# Mutations in a helical minibinder against a DUF2141 protein

The target is a DUF2141 domain-containing protein from Sphingomonadales. The site of interest consists mostly of loops that mix hydrophobic and charged side chains.

Target sequence: MLRSFLNAAAALSTALLATQAASEDVIVMVSGVEGQKGDVACRLYNSPRNFPFGRGTAGEDRTKRAAGAAACVFRGLAPGNYALVVALLPEGQADITRDFLGRPRQPWGVSNNIRHVMRPPRFHEAAFTLEGGKSLSLTIALAK

The starting design, a 63-residue minibinder with two helices: NEEAKEKIELFIKFLKATFEDLKEFSEETTDEEELEDYVEDWYEWVKERYKALKKALKEALKQ

Folding the sequences together gives this model.
Amino acid sequence: MLRSFLNAAAALSTALLATQAASEDVIVMVSGVEGQKGDVACRLYNSPRNFPFGRGTAGEDRTKRAAGAAACVFRGLAPGNYALVVALLPEGQADITRDFLGRPRQPWGVSNNIRHVMRPPRFHEAAFTLEGGKSLSLTIALAK
Amino acid sequence: NEEAKEKIELFIKFLKATFEDLKEFSEETTDEEELEDYVEDWYEWVKERYKALKKALKEALKQ
Repeated sequence: MLRSFLNAAAALSTALLATQAASEDVIVMVSGVEGQKGDVACRLYNSPRNFPFGRGTAGEDRTKRAAGAAACVFRGLAPGNYALVVALLPEGQADITRDFLGRPRQPWGVSNNIRHVMRPPRFHEAAFTLEGGKSLSLTIALAK
Repeated sequence: NEEAKEKIELFIKFLKATFEDLKEFSEETTDEEELEDYVEDWYEWVKERYKALKKALKEALKQ
């Protein structure tokens, strides 16, 4: 006859998640489009996949006006490397459009404000590090 | 055809800018493999834009 040895008061040892200190948020602000109307559309990437014109691998946000300080907010992110793509889109327009040279017709920009004449930026050029427990605020310069 | 002329002029400006960018990159990089990758990406981008130009010119000349 085997007796169980389960006396696991283990349940109480845990709890305490007091993890509160800070949340890892990314707050996106824009410059270069003062007085222009439209939605600020942000795509957040945590890998080179789809960067910069595909779906955000870590999130997407869209704000109907760039009034005030924040244009997009991404909350609850794990620490790591990220990159942002931001565009100012007319209301009702879901994505950028491009001319025959492939250039976006709307104001846009990426983190670290990398711009190349001849090619889209690469993920590693736009990458920034989100450290645990800290909010991060970025200003992205938008231009055509 | 004035539309076709305008597209060609814009493409010439694009080419000039692309060569200036390639030259600048070549002066900044010291890694041969990185330079080779950049030149290949540059070539593919220019080639795709040339294809788009050809399509745009065909459409303009049908007007």

All structures and binding effects described here are computed, not measured. Each round mutates the binder, starting from the best design so far, and is judged against that design. Mutations carry forward only where stated.

## The faces of the two helices

Round 1, p.Tyr38Glu, leaves predicted binding about the same. An acid replaces an aromatic ring on helix 2, but neither version can be placed reliably on the target.

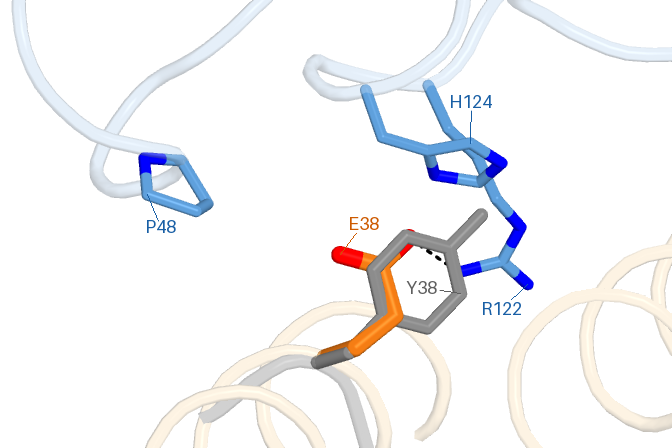
Overlay of p.Tyr38Glu on the new pose, with the old side chain gray, the new one orange and target Pro48, Arg122 and His124 blue. The close-ups each come from a single predicted structure, whose polar contacts are dashed; a bond that most other predictions lack is treated as absent in the text.

In round 2, p.Phe14Val/p.Arg49Phe is predicted to impair binding. Helix 1 loses a ring and helix 2 trades a positive charge for one. The binding mode remains uncertain, so contacts offer no explanation.

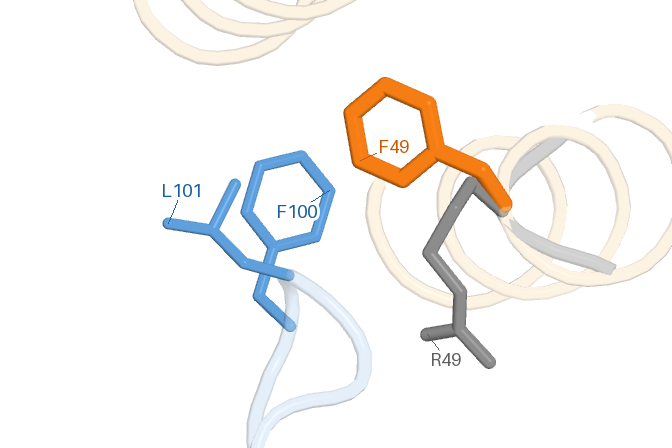
Overlay of p.Arg49Phe on the new pose, with target Phe100 and Leu101.

Round 3 makes p.Arg49Leu alone, and predicted binding is reduced. This suggests that arginine suits the position better than a hydrophobic residue, although there is no dependable complex to show why.

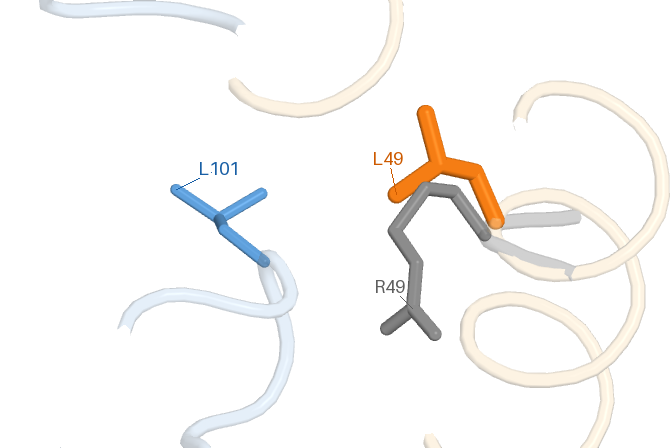
Overlay of p.Arg49Leu on the new pose, with target Leu101.

With p.Ala17Ser/p.Leu53Glu in round 4, predicted binding falls. Each helix becomes more polar, but without a settled pose the loss cannot be traced to either mutation.

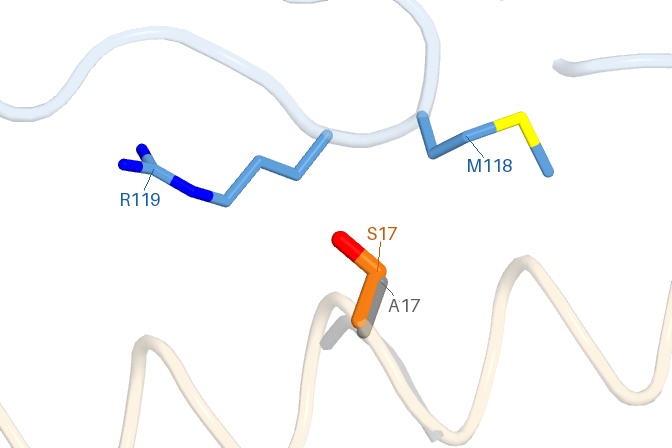
Overlay of p.Ala17Ser on the new pose, with target Met118 and Arg119.

## Around target Phe100 and Met118

Round 5, p.Leu53Phe, is predicted to improve binding. The binder now adopts a defined pose, with the new ring on helix 2 resting against target Phe100. A broad aromatic surface plausibly fits that ring better than branched leucine does. The mutation is kept.

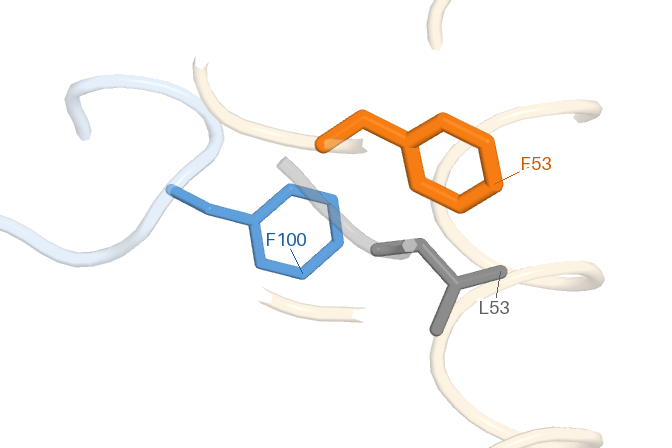
Close-up of p.Leu53Phe with target Phe100.

In round 6, p.Leu10Gln/p.Thr18Leu greatly improves predicted binding. On helix 1, Gln10 touches target Phe100 as leucine did, while Leu18 reaches target Met118 where threonine had no lasting contact. On helix 2, Tyr38 now meets target Arg119, and Trp45 gains contact with target Gly102 and a hydrogen bond to the Met118 backbone. Better hydrophobic cover of the methionine may seat the whole binder, but the mutations are not tested separately. Both carry forward.

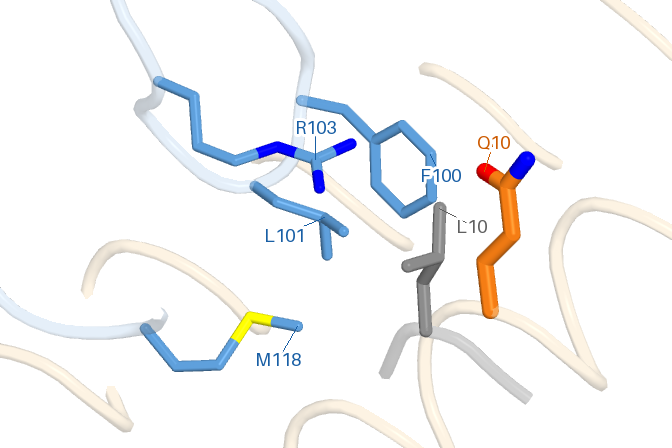
Close-up of p.Leu10Gln with target Phe100, Leu101, Arg103 and Met118.

## Helix 2 and the target loops

Round 7, p.Tyr38Phe, is predicted to impair binding. Tyrosine lies against target Arg119 and Arg122 and hydrogen-bonds to the former, whereas phenylalanine retains only Arg122. Binder Asp21 replaces Asp41 as the salt-bridge partner of target Arg122, and binder Gln10 and Leu18 lose their packing. The hydroxyl therefore appears to help hold this pose in register.

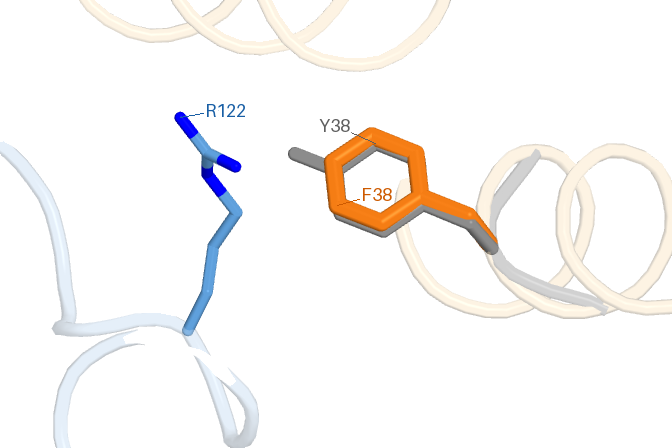
Overlay of p.Tyr38Phe on the new pose, with target Arg122.

After p.Trp45Val/p.Arg49Asp in round 8, predicted binding is sharply reduced and no reliable pose remains. Binder Trp45 had covered target Gly102, Arg119 and Pro120 and hydrogen-bonded to the Met118 backbone. Binder Arg49 had lain along target Leu101 and Gly102 and hydrogen-bonded to the Phe100 backbone. Neither short replacement can donate such a side-chain bond, and these losses probably outweigh any relief of repulsion from target Arg98.

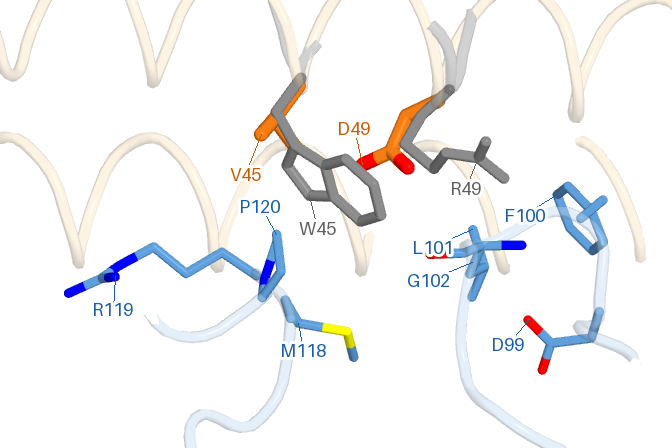
Overlay of p.Trp45Val/p.Arg49Asp on the earlier pose, with target Asp99 to Gly102 and Met118 to Pro120.

Round 9 combines p.Tyr38Phe/p.Asp41Glu and lowers predicted binding. Position 38 again loses target Arg119, and Glu41, despite its unchanged charge, lacks aspartate's salt bridge to target Arg122. Helix 1 picks up other contacts, but binder Leu18 and Trp45 both lose their hold on target Met118. The longer acid does not rescue the missing hydroxyl.

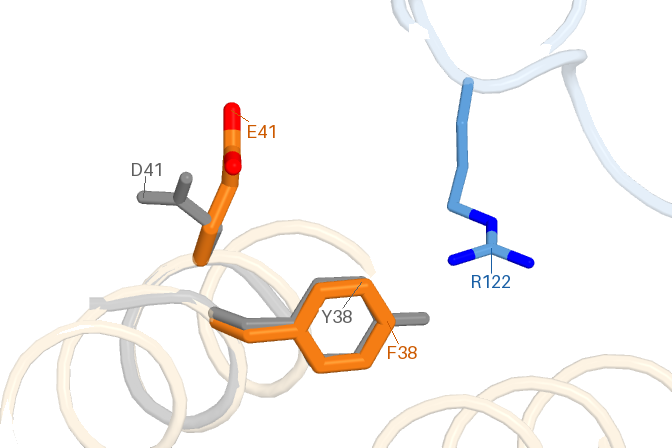
Overlay of p.Tyr38Phe/p.Asp41Glu on the new pose, with target Arg122.

## The hydrophobic patches and their charged rim

Round 10, p.Ala17Ile/p.Phe25Glu, is predicted to improve binding. On helix 1, Ile17 extends alanine's contact with target Met118 to Val117. Binder Phe25 only grazed target Arg122, whereas Glu25 forms a salt bridge with target Arg119, albeit near the like-charged Glu125. Added packing, charge pairing or both could account for the gain, and both mutations are kept.

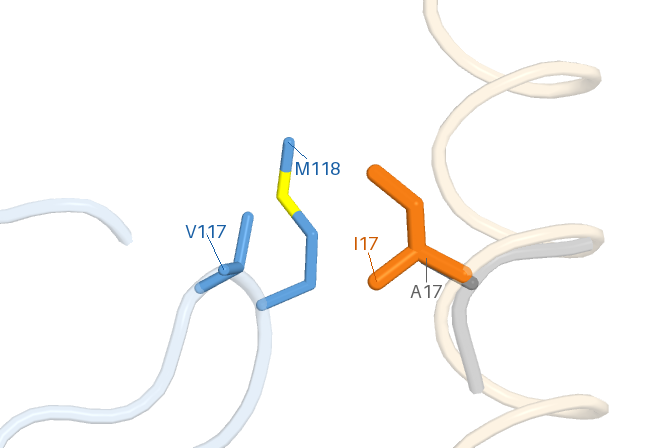
Close-up of p.Ala17Ile with target Val117 and Met118.

With p.Asp37Ala/p.Phe53Met in round 11, predicted binding is reduced. Position 37 on helix 2 still only brushes target Arg122, and Met53 still meets target Phe100, so the contacts alone do not explain the result. Flexible methionine may be a poor substitute for a ring, though the lost charge could also matter.

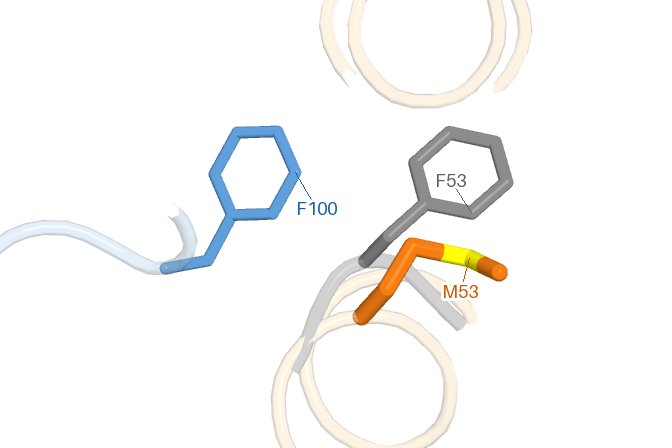
Close-up of p.Phe53Met with target Phe100.

In round 12, p.Phe11Tyr/p.Phe14Trp is predicted to impair binding. On helix 1, Tyr11 makes only glancing contact with target Phe100 and Leu101, where phenylalanine sat against Phe100. Binder Trp14 keeps target Leu101 and Met118 and adds a hydrogen bond to the latter's backbone. Elsewhere, binder Glu48 pairs with target Arg98, but binder Leu18 and Glu25 lose their partners. The larger rings may shift the helix at a cost that the new bonds do not repay.

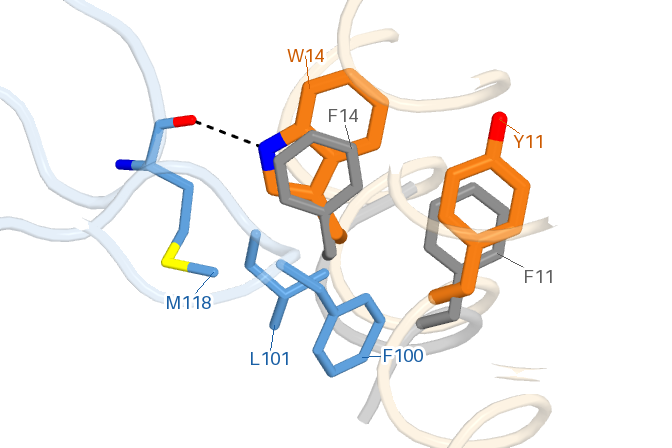
Close-up of p.Phe11Tyr/p.Phe14Trp with target Phe100, Leu101 and Met118.

Round 13 introduces p.Leu18Pro, and predicted binding declines. Leucine's contact with target Met118 disappears, as do the packing of binder Asp21 and the salt bridge of Glu25, both with target Arg119. Proline lacks a backbone amide hydrogen and probably distorts helix 1, which would explain losses in the following turns.

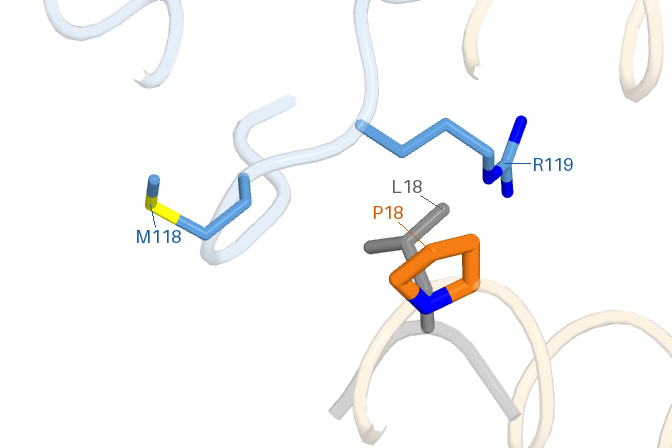
Close-up of p.Leu18Pro with target Met118 and Arg119.

In round 14, p.Arg49Lys/p.Ala52Met is predicted to impair binding severely, and the binder can no longer be placed with confidence. Lysine preserves the charge but lacks the flat guanidinium group of Arg49, which had bonded to the target Phe100 backbone. Methionine may also crowd the spot where binder Ala52 met that same residue. Either mutation could be responsible.

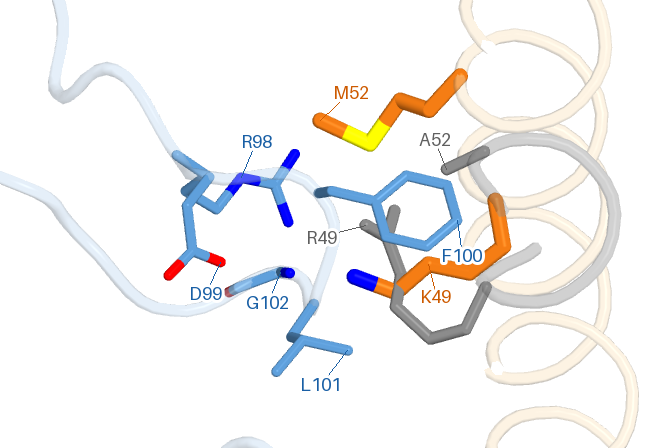
Close-up of p.Arg49Lys/p.Ala52Met with target Arg98 to Gly102.

Round 15, p.Ile17Val, leaves predicted binding essentially unchanged. Valine touches target Val117 and Met118 just as isoleucine does, so the extra carbon seems dispensable. The best design so far retains Ile17.

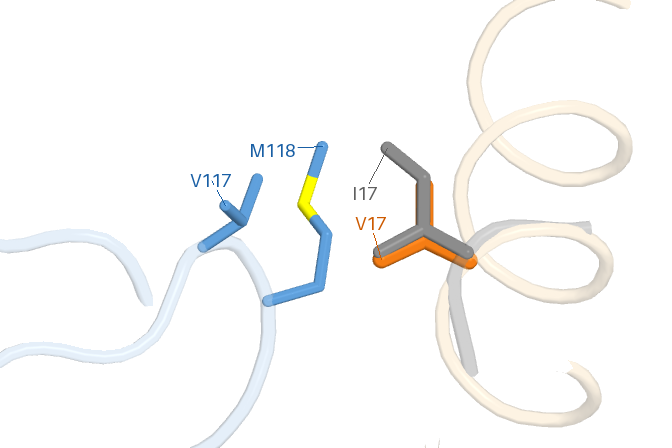
Close-up of p.Ile17Val with target Val117 and Met118.

With p.Asp21Glu/p.Ala52Asp in round 16, predicted binding is reduced. Glu21 on helix 1 keeps the salt bridge to target Arg119 but not aspartate's packing against it, and binder Glu25 loses its own bridge. Asp52 on helix 2 still touches target Phe100, placing a charge against a nonpolar ring. Either change could be costly.

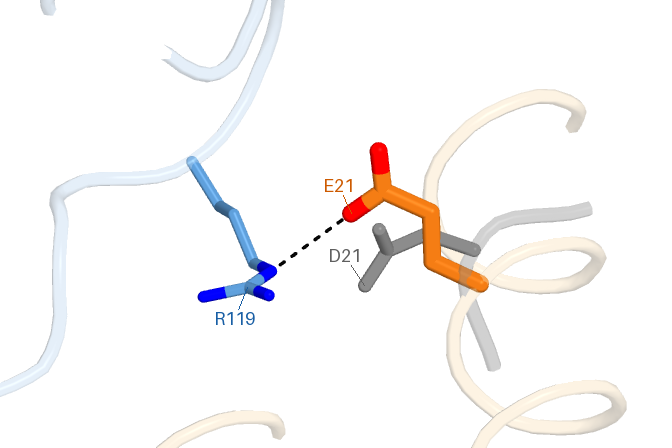
Close-up of p.Asp21Glu with target Arg119.

Round 17, p.Asp37Met/p.Phe53Val, causes a large drop in predicted binding. Position 37 loses its marginal contact with target Arg122, which gains a salt bridge to binder Glu25. Binder Val53 still reaches target Phe100 but presumably covers less of it. This fits the preference for phenylalanine in rounds 5 and 11, although the loss of Asp37 again confounds the comparison.

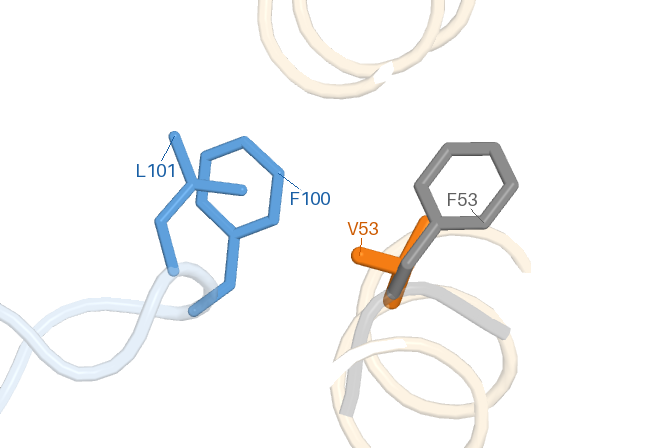
Close-up of p.Phe53Val with target Phe100 and Leu101.

## The interface as a whole

The best design overall comes from round 10 and carries p.Leu10Gln/p.Ala17Ile/p.Thr18Leu/p.Phe25Glu/p.Leu53Phe. It is predicted to bind far better than the start, through a confidently modelled interface.

Final sequence: NEEAKEKIEQFIKFLKILFEDLKEESEETTDEEELEDYVEDWYEWVKERYKAFKKALKEALKQ

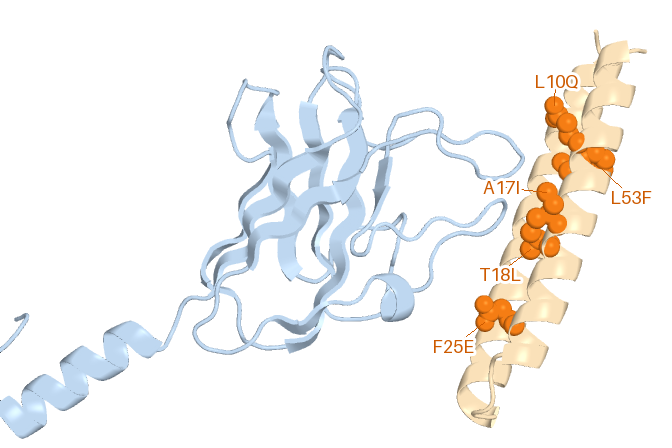
The final complex, with the target pale blue, the binder pale orange and side chains that differ from the start as orange spheres.

The predictions favor a binder that encloses two hydrophobic loop residues. Target Phe100 is surrounded by binder Lys7, Gln10, Phe11, Ala52, Phe53 and Ala56, with phenylalanine the best residue tried at 53 and a small nonpolar one apparently preferred at 52. Target Met118 is covered by binder Phe14, Leu18 and either isoleucine or valine at 17.

The favored designs also keep binder Trp45 and Arg49, which combine packing with hydrogen bonds to the target backbone. Facing target Arg119 and Arg122, they retain the hydroxyl of binder Tyr38, and the best has acids at 21, 25 and 41.

The predictions argue against proline at 18 and, on the less certain evidence of paired mutations, against larger rings at 11 and 14, bulk or charge at 52, and shorter side chains at 45 and 49. Even charge-preserving swaps at 21, 41 and 49 warrant caution, since each appears only in a variant predicted to bind less well.